# Side-chain swaps in a nanobody against a plant acetyltransferase

The target was the N-acetyltransferase domain of chloroplastic GCN5-related N-acetyltransferase 2 from Arabidopsis thaliana. Its modelled binding site consisted mostly of loops, with a few helix and strand residues.

Target sequence: IIFSSGGEIDVYDLQGLCDKVGWPRRPLVKLAAALKNSYMVATLHSVMKSSSDSDSSEGGDGEKQQEKKLIGMARATSDHAFNATIWDVLVDPEYQGQGLGKALVEKLVRALLQRDIGNISLFADSQVVDFYQNLGFEADPEGIKGMFWYPK

Starting nanobody (VHH): QVQLQESGGGLVQPGGSLRLSCAASGRTFGIGAYSWFRQAPGKEREFVAVANVYTGKTFYADSVQGRFTVSRDDAKNTVYLQMNSLKPEDTAVYYCAIRRYSGWAIPGDYWGQGTQVTVSA

Computed backbone of the complex, before any changes:
């Protein structure tokens, strides 16, 4: 498993991961825009090597490179000065239970703190509030509320 | 609040079949995935299968590919796992899970209580 930050993401790979975690297909142009406008993007890849290639290969330029499969992602948007918000934390369900979601978020928080971003937030489904509390997030600090606009 | 109830587990001989069901109730709008996980005694919970409600795509762990099939009845908010050609290594507690998509929140899984599947000669 390879952790990476600031790397490029193929939006088709991201859409494939989103399919597997149960997200709707969002327009590729919007996914690309979201990635482009994110201050930081952290990714996880699994690495596959085929031992059969070494057995039967002719040694030509046709040897396969290490294959990478996108298995996790998280991103942060920011004003580059005061505030950042973490979005789209997802991990391939085949890789759950290994602390990878924790690692992605910790990597983003560390990188944001290193860039002197002091206000780091996220929105969490009720089912994962305890998970993020254990990472140092506080729900509704000082009575501050998230407010969400909906069309009427 | 979403409540999940698995059923259909039991004792079966190797080579046999079982069909598990998982019914979701309560706040069931926005469900984007139904998934199955399993946990054998002394082992970590492992992924079995997932069905994406939005795209209709399904994904399976390599260990069950070709033997297990996930399907859904959206009108009943129910997901099924058809398990064929069962092996002793399929013995585990099988858990149903759902994930809701809102666009706002980082999602988490809502888990059922589990149903025991035992495959033994």
């Amino acid at each position: 498993i390879i952790f990476s930050s600031g790397g490029e993401i193929d939006v088709y790979d991201l859409q494939g991961l989103c399919d597997k975690v149960g997200w709707p297909r969002r327009p590729l142009v919007k996914l690309a825009a979201a990635l482009k406008n994110s201050y930081m993007v952290a990714t996880l890849h699994s690495v596959m090597k085929s031992s059969s290639d070494s057995d039967s290969s002719e040694g030509g330029d046709g040897e396969k490179q290490q294959e990478k499969k996108l298995i996790g992602m998280a991103r942060a948007t920011s004003d580059h000065a005061f505030n950042a918000t973490i979005w789209d934390v997802l991990v391939d369900p085949e890789y759950q239970g290994q602390g990878l979601g924790k690692a992605l978020v910790e990597k983003l928080v560390r990188a944001l703190l290193q860039r002197d971003i002091g206000n780091i937030s996220l929105f969490a489904d009720s089912q994962v509030v305890d998970f993020y509390q254990n990472l140092g997030f506080e729900a509704d600090p000082e009575g501050i509320k998230g407010m969400f606009w909906y069309p009427k | 609040q979403v409540q999940l109830q698995e059923s259909g587990g039991g004792l079966v001989q190797p080579g046999g079949s079982l069909r598990l069901s998982c019914a979701a109730s309560g706040r069931t709008f926005g469900i984007g995935a139904y998934s199955w996980f399993r946990q054998a005694p002394g082992k970590e919970r492992e992924f079995v299968a997932v069905a994406n409600v939005y795209t209709g795509k399904t994904f399976y762990a390599d260990s069950v590919q070709g033997r297990f099939t996930v399907s859904r009845d959206d009108a009943k908010n129910t997901v099924y796992l058809q398990m064929n050609s069962l092996k002793p290594e399929d013995t585990a507690v099988y858990y149903c899970a759902i994930r809701r998509y809102s666009g706002w929140a980082i999602p988490g899984d809502y888990w059922g209580q589990g149903t025991q599947v035992t495959v033994s000669a």

Every structure came from a prediction model and every outcome from its scoring of the interface, so nothing was measured. Numbering runs sequentially along each chain, without an antibody scheme.

The starting design, which was the first running best, met the target through its three binding loops (CDR1, CDR2 and CDR3) and framework residues F37 and F47.

## Trial 1: W104R

The first swap was W to R at position 104 in CDR3, where tryptophan lay against target F148. The variant was predicted to bind far more weakly. It had no reliable pose, but the starting interface may have depended on that aromatic contact.

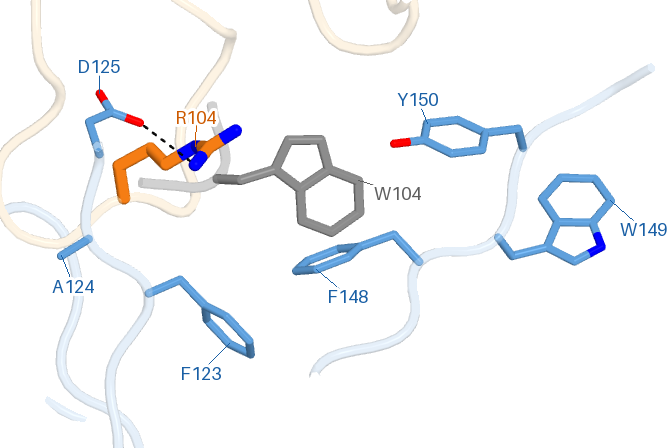
W104R near target F148, W149 and Y150, with the old side chain gray, the new one orange and target residues blue. Here and below, any dashes link polar atoms that lie close in one sampled model; the description keeps to bonds found in a majority of the models.

## Trial 2: A33P, N52R, D109Q

This trial combined A to P at position 33, N to R at 52 and D to Q at 109. Binder A33 and N52 touched target G22, N52 hydrogen-bonded to the backbone of target D19 and W23, and D109 grazed target Q96 and Q127. The set was predicted to be severely damaging. Arginine may have disrupted the backbone bonds, though no swap was isolated.

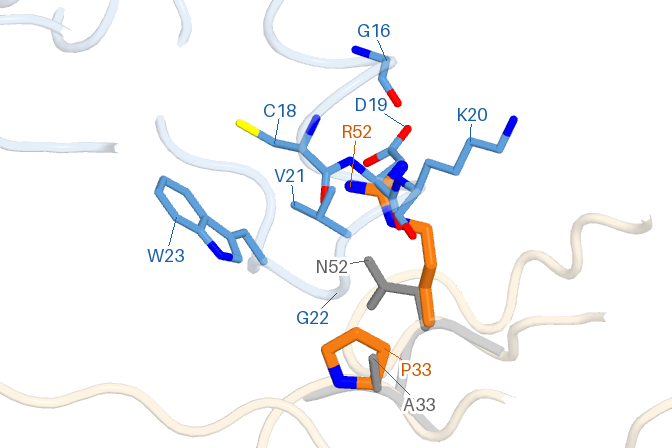
N52R and A33P, overlaid on the earlier pose, near target D19, G22 and W23.

## Trial 3: T55S, A105G, G108E

The swaps were T to S at position 55, A to G at 105 and G to E at 108. On the target, the threonine touched R25, the alanine met A124 and D125, and the glycine skimmed D125, Q127 and V128. The result was a much poorer predicted binder. A looser CDR3, or repulsion from target D125, could have been responsible.

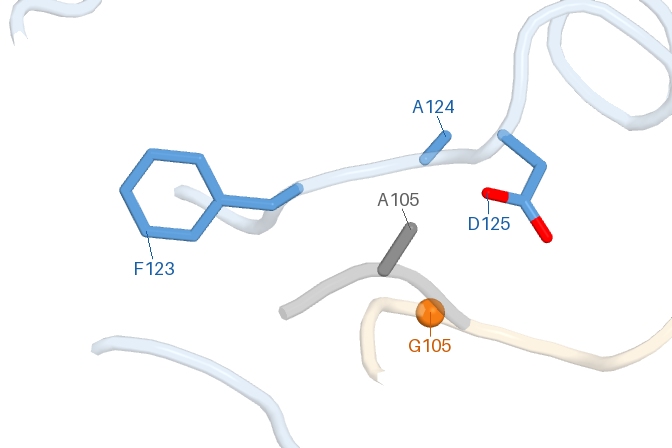
A105G beside target F123, A124 and D125.

## Trial 4: A33E

A to E at position 33 replaced a small CDR1 residue resting on target G22. This was expected to hurt badly. There was probably little room for a charged side chain so near the target backbone.

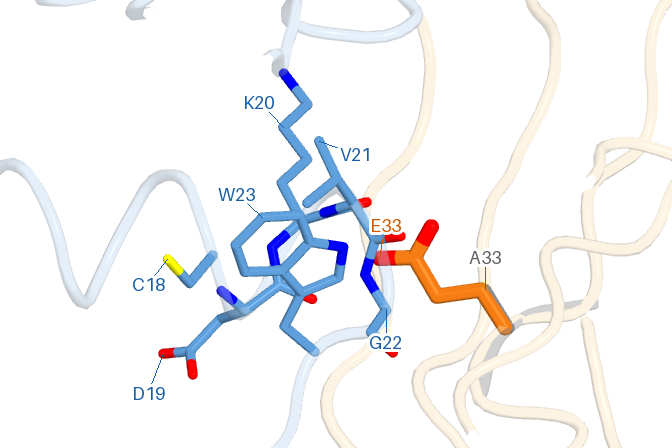
A33E, overlaid on the earlier pose, near target V21, G22 and W23.

## Trial 5: K57D, R99I, W104I

K to D at position 57 came with R to I at 99 and W to I at 104. The old residues had, respectively, a salt bridge to target D19, a hydrogen bond to the backbone of target V21, and contact with target F148. Predicted binding was far weaker. Placing an acid beside target D19 was one plausible cause among several.

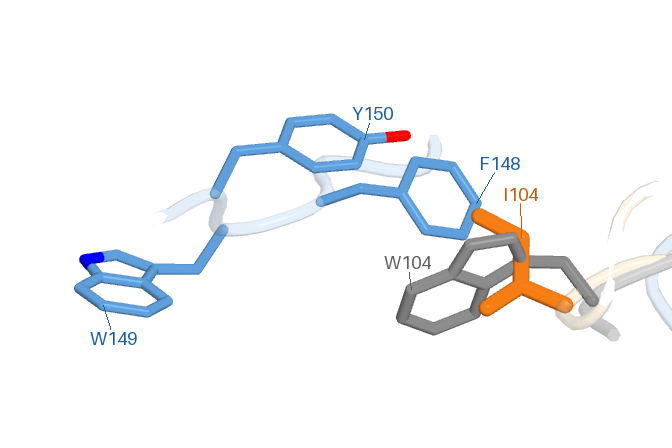
W104I beside target F148, W149 and Y150.

## Trial 6: Y101L

Y to L at position 101 changed a CDR3 residue lying against target W23 and P24. The swap was predicted to be highly damaging. A flat ring probably suited those two cyclic side chains better than branched leucine did.

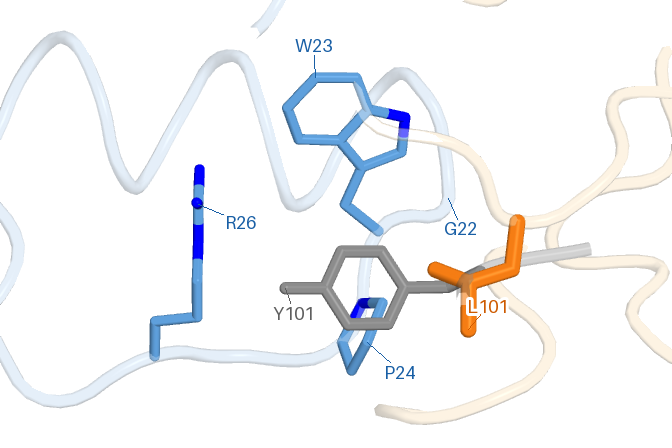
Y101L near target W23, P24 and R26.

## Trial 7: N52G, F59Y, P107V

Next came N to G at position 52, F to Y at 59 and P to V at 107. The asparagine bonded to the target backbone, the phenylalanine covered target D19 and K20, and the proline met target W23. The variant was predicted to bind much more weakly, perhaps through lost hydrogen bonds or more flexible loops.

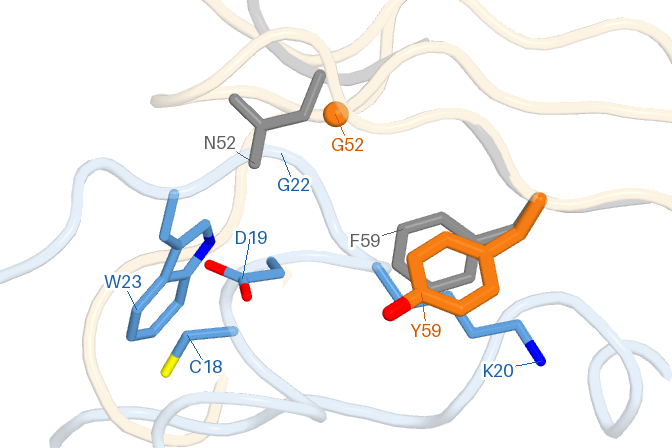
F59Y and N52G, overlaid on the earlier pose, near target D19, K20 and W23.

## Trial 8: G32K

G to K at position 32 added a long side chain where CDR1 only brushed target G22. This made a far poorer predicted binder. So slight a contact did not explain the loss, although lysine may have crowded the loop.

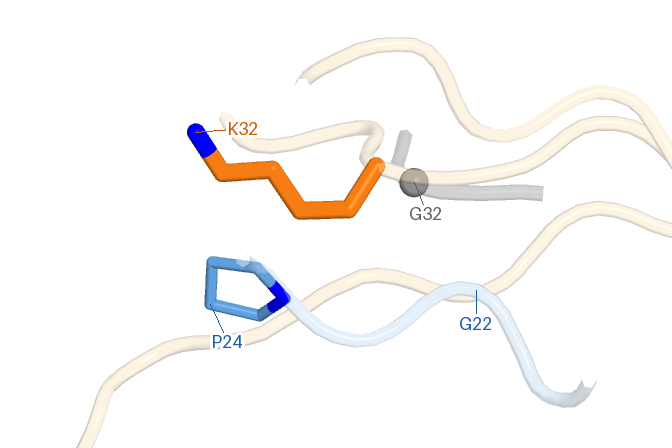
G32K near target G22 and P24.

## Trial 9: W104L, I106Y, Y110S

This trial made W to L at position 104, I to Y at 106 and Y to S at 110. The tryptophan touched target F148, the isoleucine sat among target V89, L122 and Y132, and the tyrosine hydrogen-bonded to target D125. Together they were expected to hurt greatly. Tyrosine may have been too large for the pocket around binder position 106.

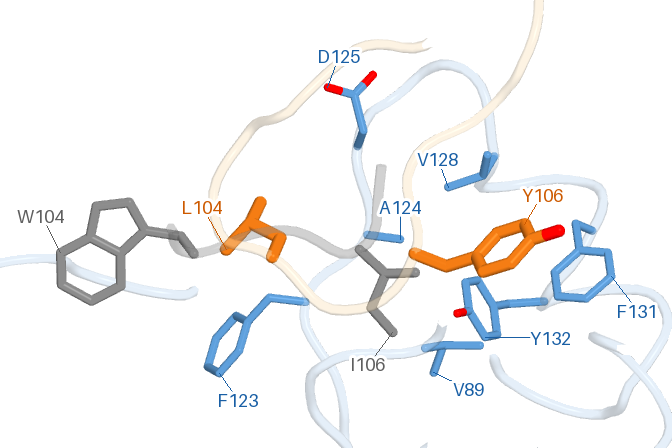
I106Y and W104L with target V89, F123 and Y132.

## Trial 10: Y54W, Y101R, W104Y

The swaps were Y to W at position 54, Y to R at 101 and W to Y at 104. Both tyrosines contacted target W23 and P24, and the tryptophan met target F148. Predicted binding fell steeply. Losing the ring at binder position 101 might have sufficed, as trial 6 suggested.

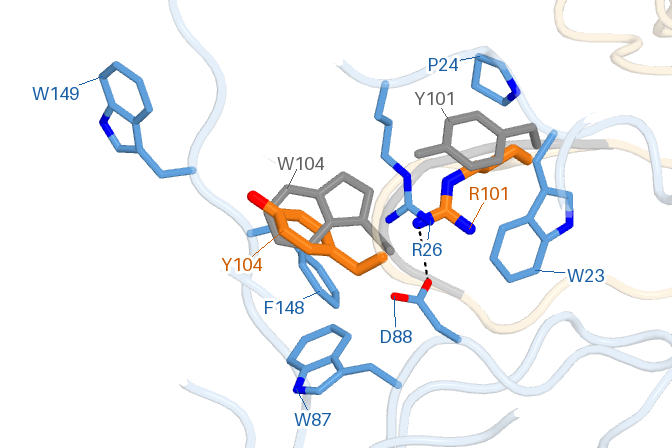
W104Y and Y101R near target W23, P24 and F148.

## Trial 11: D109Y

D to Y at position 109 replaced a CDR3 acid that scarcely reached target Q96 and Q127. The variant was predicted to bind more tightly and became the running best.

Binder Y109 lay against target Q96 and made a backbone hydrogen bond with target Q127. Its broad ring probably supplied packing that the short aspartate could not, outweighing the loss of the bond from binder R99 to target V21.

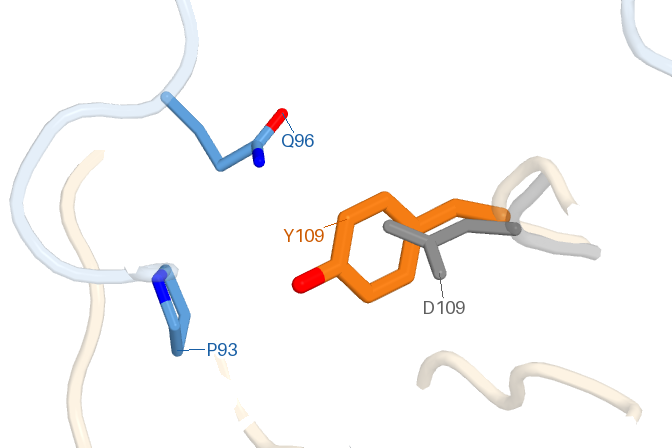
D109Y beside target P93 and Q96.

## Trial 12: A105Y

On this new background, A to Y at position 105 enlarged a residue touching target A124 and D125. The swap was predicted to be tolerated, with about the same binding, and was not kept.

The ring additionally reached target F123, while binder W104 gained contact with target Y150 and binder G108 gained a backbone hydrogen bond to target D125. Extra contacts alone did not make a better predicted binder.

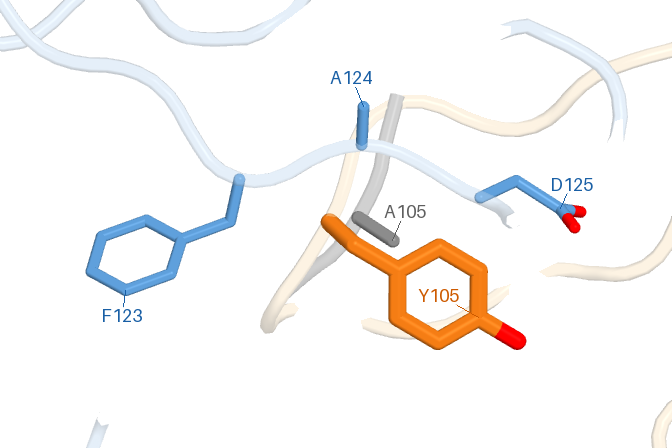
A105Y beside target F123, A124 and D125.

## Trial 13: W104R, A105Y, I106L

W to R at position 104 joined A to Y at 105 and I to L at 106. The old stretch ran from target F148, past A124 and D125, into the V89, L122 and Y132 pocket. Predicted binding was essentially unchanged, and the running best stayed.

Binder R104 touched target F148 and Y150, the tyrosine added target F123, and the leucine added target W87. Losses at target G22 and S126 may have offset these gains. Arginine, so costly in trial 1, was tolerated here, suggesting that its effect depended on the surrounding sequence.

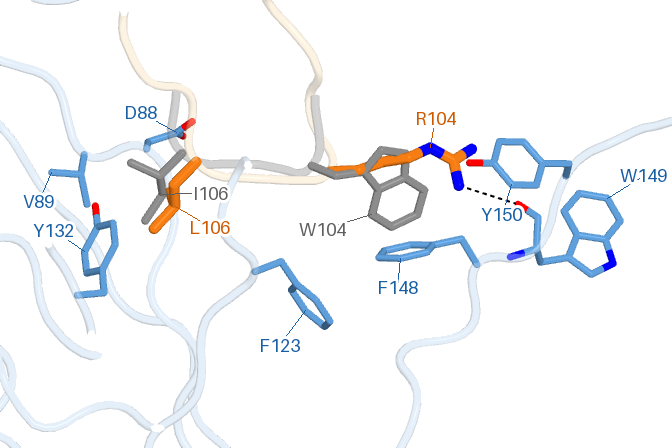
I106L and W104R with target V89, Y132, F148 and Y150.

## Trial 14: K57S, W104R, A105Y

K to S at position 57 accompanied W to R at 104 and A to Y at 105. The lysine touched target D19 but lay near positively charged target R25; the other two met target F148, A124 and D125. The combination was predicted to be advantageous, and all three swaps entered the running best.

Binder S57 hydrogen-bonded to target D19, and binder N52 and T55 gained bonds to it too. Binder R104 and Y105 repeated their trial 13 contacts. Serine plausibly relieved repulsion and let CDR2 settle around the acid, but it was never tested alone.

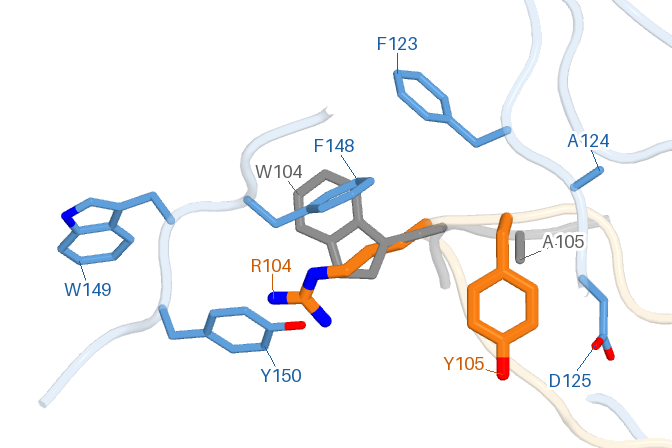
W104R and A105Y with target F123, D125, F148 and Y150.

## Trial 15: Y54F, R104I, P107T

This trial made Y to F at position 54, R to I at 104 and P to T at 107. On the target, the tyrosine met W23 and P24, the arginine met F148 and Y150, and the proline now only grazed W23, D125 and V128. The variant was a far poorer predicted binder, with no dependable pose. Short, branched isoleucine may have fitted the aromatic patch badly.

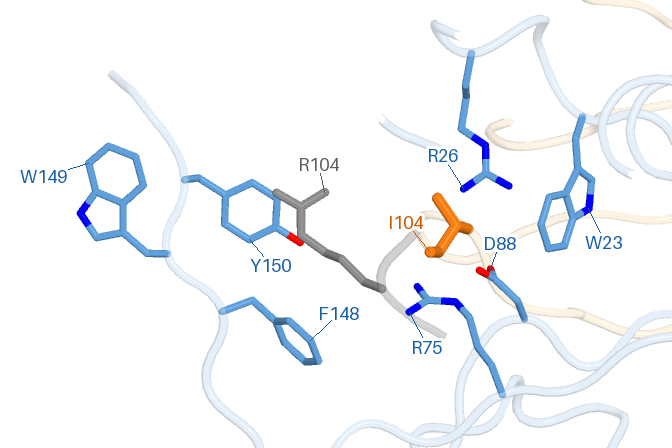
R104I, overlaid on the earlier pose, near target F148, W149 and Y150.

## Trial 16: G32N, Y54S, F59A

G to N at position 32 came with Y to S at 54 and F to A at 59. The glycine brushed target G22, the tyrosine covered target W23 and P24, and the phenylalanine covered target D19 and K20. The design was predicted to bind more weakly.

Binder N32 bonded to the backbone of target G22, but the serine retained only target P24 and the alanine only target K20. Lost aromatic packing probably outweighed the gains.

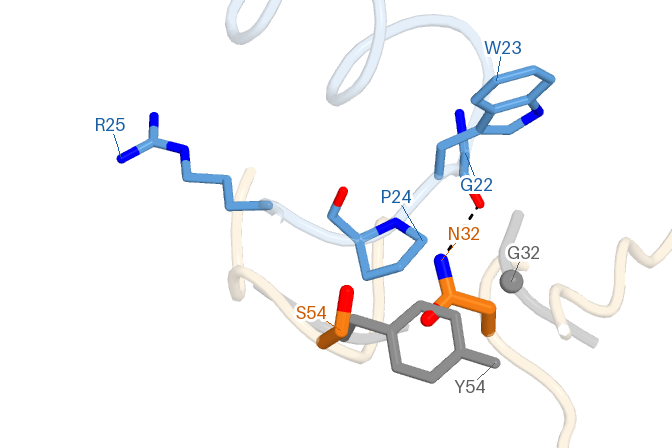
Y54S and G32N near target G22, W23 and P24.

## Trial 17: Y54T, Y105D, Y110F

The swaps were Y to T at position 54, Y to D at 105 and Y to F at 110. These tyrosines respectively touched target W23 and P24, lay along target F123 to D125, and hydrogen-bonded to target D125. The set was expected to hurt severely. No reliable pose emerged, but the new aspartate may have repelled target D125.

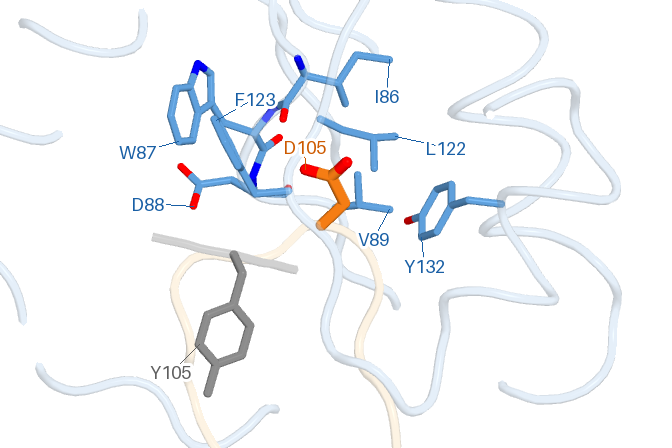
Y105D, overlaid on the earlier pose, with target D88, L122 and F123.

## Trial 18: F29S, I106L, P107T

F to S at position 29 joined I to L at 106 and P to T at 107. The phenylalanine had no consistent target contact, the isoleucine occupied the target's V89, L122 and Y132 pocket, and the proline skimmed target W23, D125 and V128. The variant was predicted to bind more tightly and became the running best.

Binder L106 added target W87 while keeping its backbone bonds to target F123 and D125. Binder S29 and T107 added no contacts. Elsewhere, binder R27 and R100 formed salt bridges with target D125, which lost its bonds to binder G108 and Y110, and binder R99 bonded to the backbone of target V89. The loops may have rearranged favorably, though no single swap could be credited.

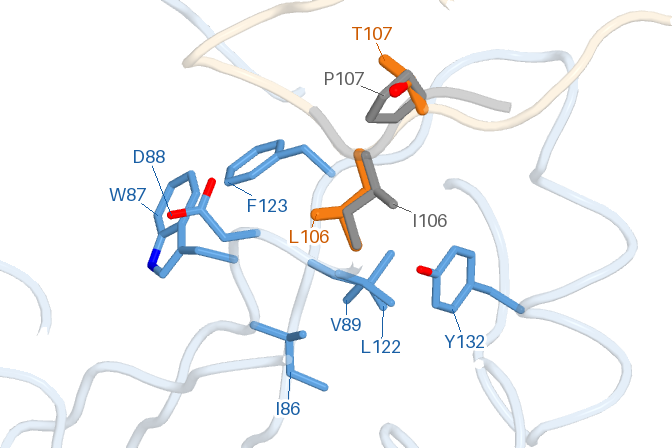
I106L and P107T with target W87, V89, L122 and Y132.

## The resulting design

The overall best came from trial 18 and was a far better predicted binder than the start. It carried F29S, K57S, W104R, A105Y, I106L, P107T and D109Y.

Final sequence: QVQLQESGGGLVQPGGSLRLSCAASGRTSGIGAYSWFRQAPGKEREFVAVANVYTGSTFYADSVQGRFTVSRDDAKNTVYLQMNSLKPEDTAVYYCAIRRYSGRYLTGYYWGQGTQVTVSA

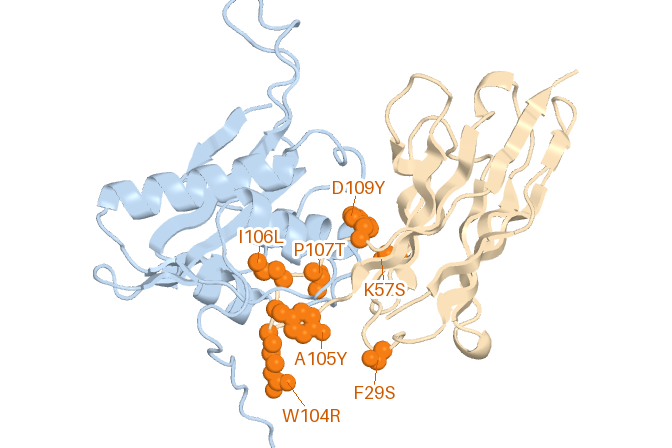
The final complex, with the target pale blue, the binder pale orange and side chains differing from the start as orange spheres.

## What this target wants from a binder

The predictions favored an aliphatic side chain at binder position 106, set among target V89, L122 and Y132, with its backbone paired to target F123 and D125. They favored aromatic rings at binder positions 54 and 101 against target W23 and P24, at 59 against target D19 and K20, and at 109 against target Q96. Of these rings, only 101 and 109 were supported by single swaps. Framework F37 and F47 also made contacts but were never varied.

The best design surrounded target D19 with small polar residues at binder positions 52, 55 and 57, and met target D125 with arginines. Binder position 105 accepted alanine or tyrosine. Position 104 accepted tryptophan, or arginine when binder Y105 and Y109 were present.

The predictions argued against long charged side chains at binder positions 32 and 33 and against stripping the aromatic contacts. Less certainly, since the evidence came from combined swaps, they also disfavored replacing binder N52 or placing acids near target D19 and D125.